# A helical minibinder against a bacterial AbiEii/AbiGii family toxin

The target, a nucleotidyl transferase of the AbiEii/AbiGii toxin family: MKIESPEELLVNIAAVLEKLKIRYFVTGGFAVSVWGRPRATFDIDIVIQLIERQVNDLIKALRALSKASYIDEDMARQAIKSKREFNFIDASTGLKIDFIVGPDDEFTRLKFQRRKSKTISGQKVYFISPEDLILSKLLWYQESLSSRQLEDVESIIKISGENLDWHYLEQWARQLEVWGTLRGLREKM

The starting binder, a minibinder of 66 residues: MTKEELDAAMLALIQEFFRVVRDFYAEYDPPYARLFRFREAFREYRDKKRALMDEVRRLVAERKAL

Modelled complex:
Amino acid sequence: MKIESPEELLVNIAAVLEKLKIRYFVTGGFAVSVWGRPRATFDIDIVIQLIERQVNDLIKALRALSKASYIDEDMARQAIKSKREFNFIDASTGLKIDFIVGPDDEFTRLKFQRRKSKTISGQKVYFISPEDLILSKLLWYQESLSSRQLEDVESIIKISGENLDWHYLEQWARQLEVWGTLRGLREKM
Amino acid sequence: MTKEELDAAMLALIQEFFRVVRDFYAEYDPPYARLFRFREAFREYRDKKRALMDEVRRLVAERKAL
Repeated sequence: MKIESPEELLVNIAAVLEKLKIRYFVTGGFAVSVWGRPRATFDIDIVIQLIERQVNDLIKALRALSKASYIDEDMARQAIKSKREFNFIDASTGLKIDFIVGPDDEFTRLKFQRRKSKTISGQKVYFISPEDLILSKLLWYQESLSSRQLEDVESIIKISGENLDWHYLEQWARQLEVWGTLRGLREKM
Repeated sequence: MTKEELDAAMLALIQEFFRVVRDFYAEYDPPYARLFRFREAFREYRDKKRALMDEVRRLVAERKAL
């Protein structure tokens, strides 16, 4: 399949990661489209559990997705060591994937345990849970003060709200020190 | 611009994108890089990345129009 859209790229990346047995979940704007109000994005954000021995096969598979693929192998290896990002760019489309090697902490382990799958064009794709997306956006709001983060949270509550685990949300929002913001958003809705 | 000139310009922008990422993490990797100035630096880093990708995407559109 020729890759022309973020969804097509996502399906192909999910297939690569599953074949290589690399655990991951999609987060960021594409995950907002799954749990909240859909919005256009050229970027796919993926939290990935990547180890050194998997790098060569991953890079090879990613470069095979497009002849205009750009990815830096040394940055991927550095991301493993230092828990940071590395990027894939398809210059033929302008699509980008940001791979995030997350910290080894309790919340990150919970996000992996709580991943939700969706089937897109016959491919199983793992996404962050709606509760964990809310929590992650609130943490980012604390750092950025970007109204977009709160708008995304509001859309997730509105659209997924009947199925949200509010006990889990309150417990972890308190632990992450974002409960005041979350409660305030919910009261104004 | 020709297709070859557009491809070279896109490559240069993508190489600059990767340099921006590498330089940011080389400067702000140690624990002391998490001081209050980190928030401003991180915002500038994100803005630079966005500007570079906006330009890449503009050139992609221009190339498709040829």

The site on the target combines nonpolar side chains (Tyr70, Met75, Ile89), charged ones (Asp43, Asp72, Arg84, Glu85) and a helix bearing Trp140. The starting binder meets it mainly through helices 1 and 3. All structures and outcomes here come from computational prediction, with no assay behind them. Each candidate is built on the best design so far, called the current lead, and compared with it.

## Helix 3 and its partners

The first candidate, F42M with V60H, is predicted to destabilize the complex. The binder's Phe42 rests against target Trp140, whereas methionine finds no steady partner. At the helix's far end, His60 keeps valine's contact with target Thr93 and adds a hydrogen bond to the backbone of Ser92. Binder Phe18 also loses target Ile71 and Met75. The cost cannot be assigned to either substitution yet, and the starting design remains the lead.

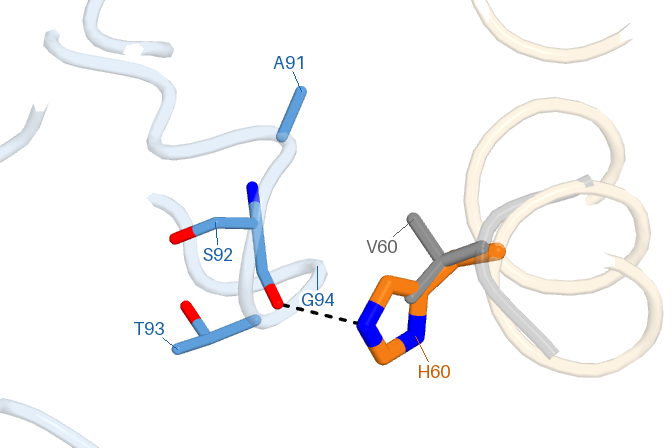
V60H beside target Ala91, Ser92, Thr93 and Gly94, with the old side chain gray, the new one orange and target residues blue. Here and below, any dashes link polar atoms that lie close in one sampled model; a bond that most other predictions lack is treated as absent in the text.

The K48R change seems to do nothing to predicted binding. Neither lysine nor arginine at this helix 3 position holds a steady target contact, and the charge is preserved. The substitution is not kept.

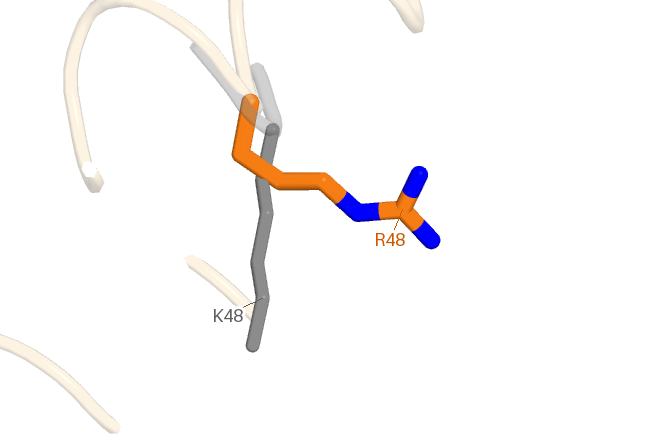
K48R, with no target residue near enough to draw.

## Helix 1 and the loop that follows it

Following M10E and V21A, the modelled complex is much less stable, and both are discarded. Glu10 lies against target Ala91, which Met10 only grazes, but it brings a charge to a nonpolar side chain. Ala21 still reaches target Met75, with less surface to offer than valine. Either could be costly, and the binder also loses Phe18's contact with target Met75 and Phe42's with target Trp140.

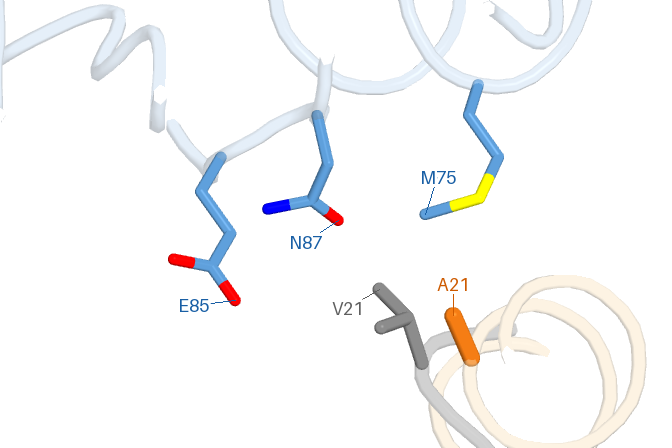
V21A near target Met75, Glu85 and Asn87.

With M10I and D29N, predicted binding improves, and this candidate becomes the current lead. Ile10 settles against target Ala91, a plausible match of two nonpolar groups. In the loop, Asn29 gives up aspartate's salt bridge to target Arg84 and only brushes that residue and Ser82. The bridge is evidently dispensable here, although neither substitution can take the credit alone.

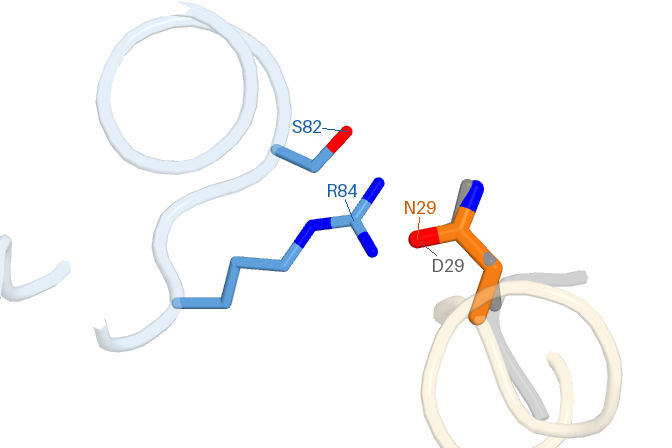
D29N near target Ser82 and Arg84.

## Aromatic and charged contacts along the helices

The computed verdict on F42M alone is unchanged binding, so the lead stays. The binder again loses this position's contact with target Trp140, but its Arg46 now leans on that ring and may compensate. This points toward V60H as the earlier liability, though the two comparisons use different leads.

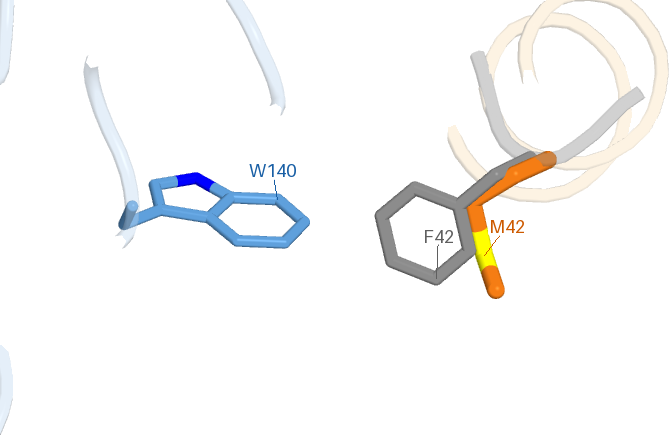
F42M beside target Trp140.

R22K is predicted to be about equivalent to the current lead and is not adopted. On helix 1, lysine reproduces both arginine's salt bridge to target Asp72 and its packing against Met75. A positive charge on a long aliphatic stem appears sufficient.

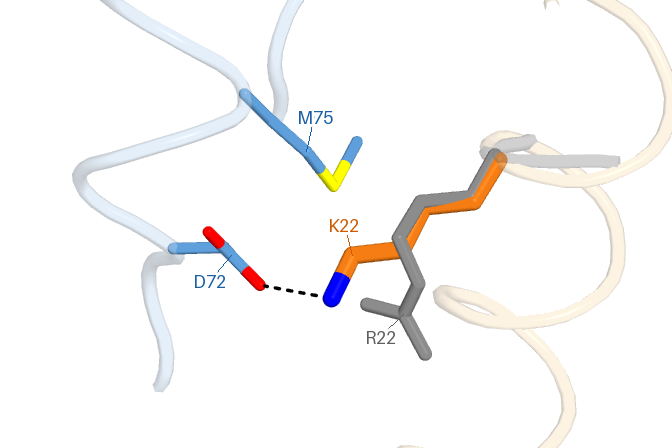
R22K with target Asp72 and Met75.

Together, I10Y and K49R are predicted to destabilize the complex greatly, and neither is kept. Tyr10 still touches target Ala91 but is much bulkier than isoleucine. Arg49 retains lysine's salt bridge to target Glu85 and adds one to Asp98, while approaching the like charge of Lys96. The binder's Arg39 and Lys64 lose their bridges to target Glu143 and Glu4. Crowding or repulsion may outweigh the new ion pair.

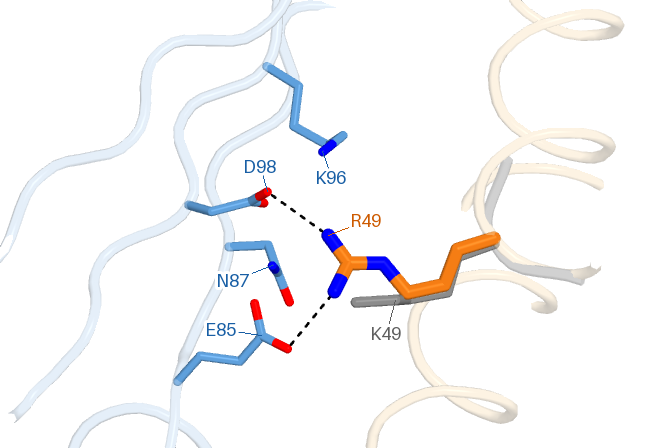
K49R among target Glu85, Asn87, Lys96 and Asp98.

The combination of F17Q and R57V seems to hurt predicted binding severely and is dropped. In the lead, binder Phe17 covers target Asn87, Ile89 and Lys96. Binder Arg57 pairs with target Asp43, hydrogen-bonds to the Gly94 backbone and lies against Gly94 and the target's own Phe42. The candidate cannot be placed reliably on the target, so its contacts are unknown. Removing an aromatic anchor and a charged one at once is a likely cause.

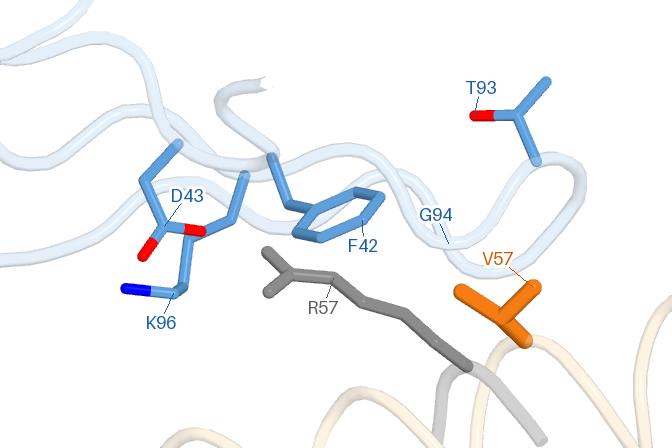
R57V with target Phe42, Asp43, Thr93, Gly94 and Lys96.

Following R39L and F42Y on helix 3, the modelled complex is less stable, and the lead stands. Leu39 touches target Glu143 but cannot form arginine's salt bridge. Tyr42 meets target Trp140 as phenylalanine does. The lost polar interaction is the more visible suspect, although the added hydroxyl is not tested separately.

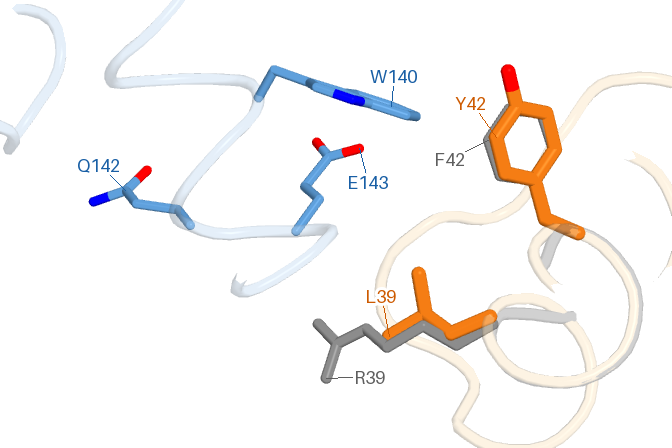
R39L and F42Y near target Trp140, Gln142 and Glu143.

## The loop and helix 2

With P30V, predicted binding improves, making this the current lead. The loop residue itself does little at the interface: proline skims target Ser82, and valine skims Ser82 and Arg84. Its neighbours change more. Binder Tyr25 gains a hydrogen bond to target Glu85, while binder Tyr32 gains a backbone-to-backbone hydrogen bond with target Lys83 and packs against Arg84. Releasing proline's ring constraint probably lets the loop seat these tyrosines better.

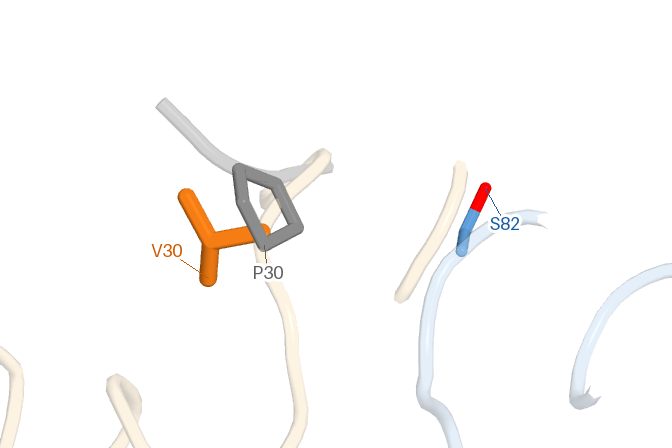
P30V near target Ser82.

The computed verdict on Y32M with R57Y is reduced binding, and both are set aside. On helix 2, Tyr32 contacts target Lys83, Arg84, Glu85, Ile100 and Trp140, whereas Met32 holds none of them steadily. Binder Leu35 and Phe36 also lose target Trp140 and Leu139, respectively. Tyr57 preserves arginine's packing against target Phe42 and Gly94 but forfeits the salt bridge and hydrogen bond. Both losses could contribute.

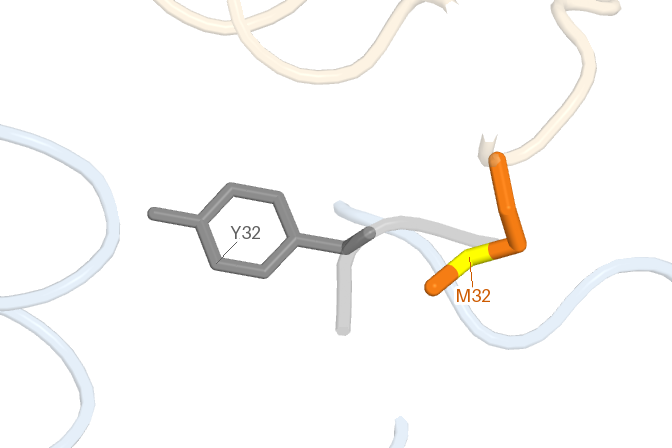
Y32M, with the old binder laid onto the new pose and no target residue near enough to draw.

V30G is predicted to be far worse than the current lead, so valine stays. Glycine loses valine's faint target contacts. The bond between binder Tyr32 and target Lys83 disappears, and binder Tyr25 shifts its hydrogen bond from the side chain of target Glu85 to its backbone. Taken with proline, this suggests that the loop needs some restraint, with glycine too flexible and proline too restrictive.

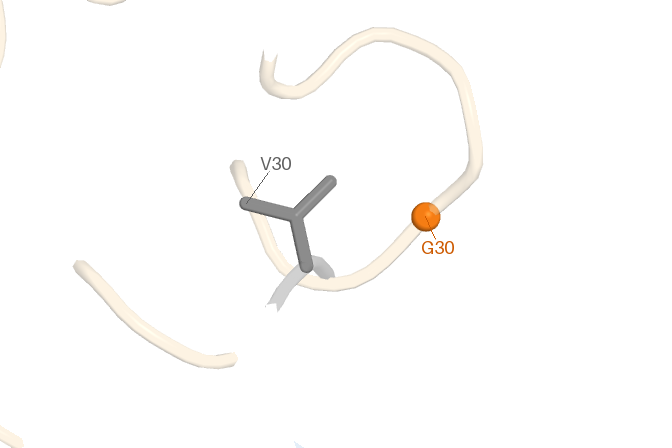
V30G, with the old binder laid onto the new pose and no target residue within drawing range.

F36H leaves the predicted stability of the complex about unchanged and is not carried forward. Histidine occupies phenylalanine's place against target Leu139 and Trp140, and binder Arg46 gains a hydrogen bond to target Tyr141. A flat ring seems to serve here even when it is more polar.

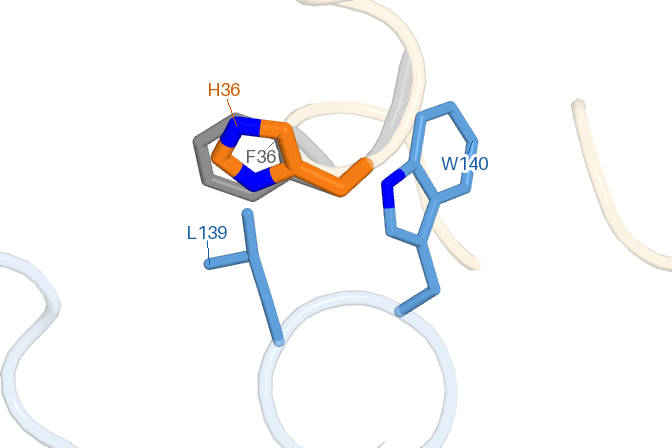
F36H against target Leu139 and Trp140.

## Polar groups across the binding face

The V21Q and R39Q changes seem to have little net effect on predicted binding, and the lead is retained. Gln21 keeps valine's contact with target Met75 and adds hydrogen bonds to Asn87 and the Glu85 backbone. Arg39, which in this lead bonds to target Gln142 and touches Glu143, gives way to a glutamine bonded to Ser144 and the Trp140 backbone. Hydrogen bonding may be what leucine lacks at position 39, though the two glutamines could mask each other's effects.

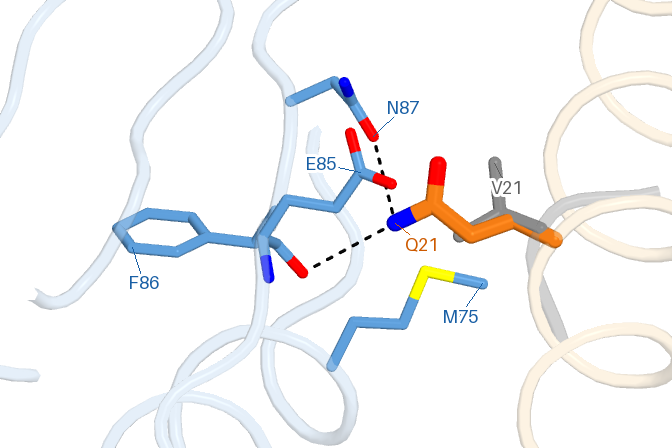
V21Q among target Met75, Glu85, Phe86 and Asn87.

Following Y32D and Y45K, the modelled complex is less stable, so both tyrosines stay. Asp32 keeps the backbone bond to target Lys83 and bonds to the Glu85 backbone, but it loses Ile100 and Trp140 and puts a negative charge near Glu85. On helix 3, Tyr45 packs against and hydrogen-bonds to that glutamate, while Lys45 makes no steady contact despite its complementary charge. Binder Tyr25 loses Glu85 too, suggesting that the tyrosines work as a cluster.

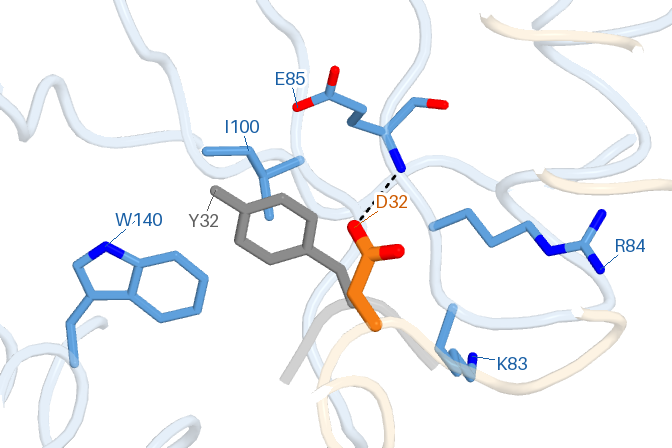
Y32D among target Lys83, Arg84, Glu85, Ile100 and Trp140.

With L11N and F17Y on helix 1, predicted binding holds steady, and neither is adopted. Asn11 keeps leucine's contact with target Tyr70 and adds a hydrogen bond. Tyr17 preserves phenylalanine's packing and hydrogen-bonds to target Lys96. The new bonds may merely repay the cost of taking polar groups out of water.

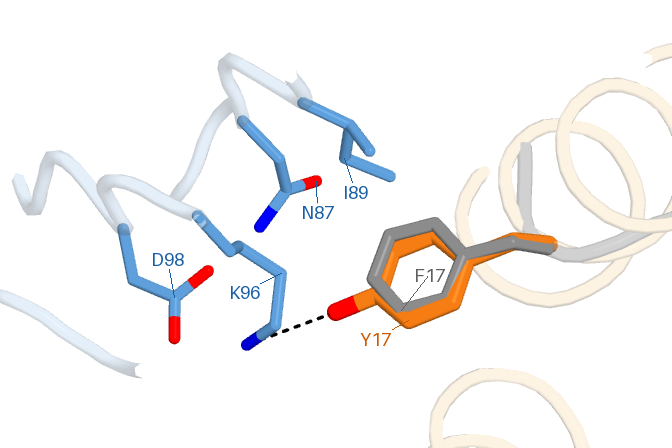
F17Y with target Asn87, Ile89, Lys96 and Asp98.

## What the target asks of a binder

The best design carries M10I, D29N and P30V. It has a confidently modelled interface and is predicted to bind far better than the starting design.

Its sequence: MTKEELDAAILALIQEFFRVVRDFYAEYNVPYARLFRFREAFREYRDKKRALMDEVRRLVAERKAL

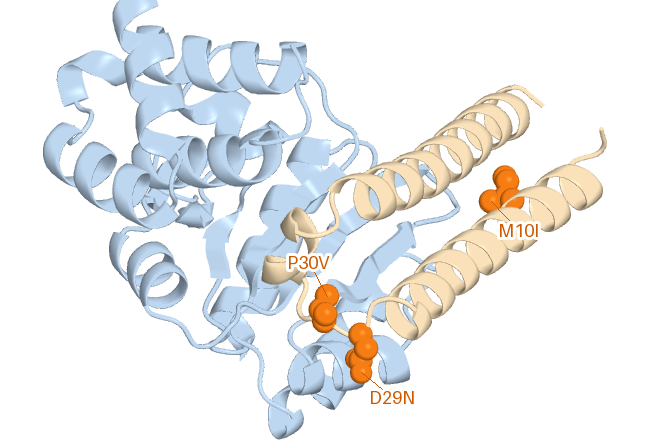
The final complex, with the target pale blue, the binder pale orange and side chains that differ from the start shown as orange spheres.

The predictions favor a largely nonpolar face on helix 1. Binder Ile10, Ile14, Phe17, Phe18 and Val21 cover target Ala91, Ile89, Tyr70 and Met75, and position 17 appears to accept either phenylalanine or tyrosine. They favor valine at binder position 30, with Tyr25, Tyr32 and Tyr45 gathered around target Glu85 and a ring at position 36 against target Leu139 and Trp140. The best design also places positive side chains at positions 22, 49 and 57, opposite target Asp72, Glu85 and Asp43, and a hydrogen-bond donor at 39.

The clearest substitution to avoid is glycine at position 30. Paired substitutions also argue, less directly, against glutamate or tyrosine at 10, leucine at 39, histidine at 60, and removing Arg57 or the aromatic rings at 17, 32 and 45. Extra hydrogen bonds alone do not reliably improve predicted binding; the predictions favor preserving the packing and the loop shape that supports it.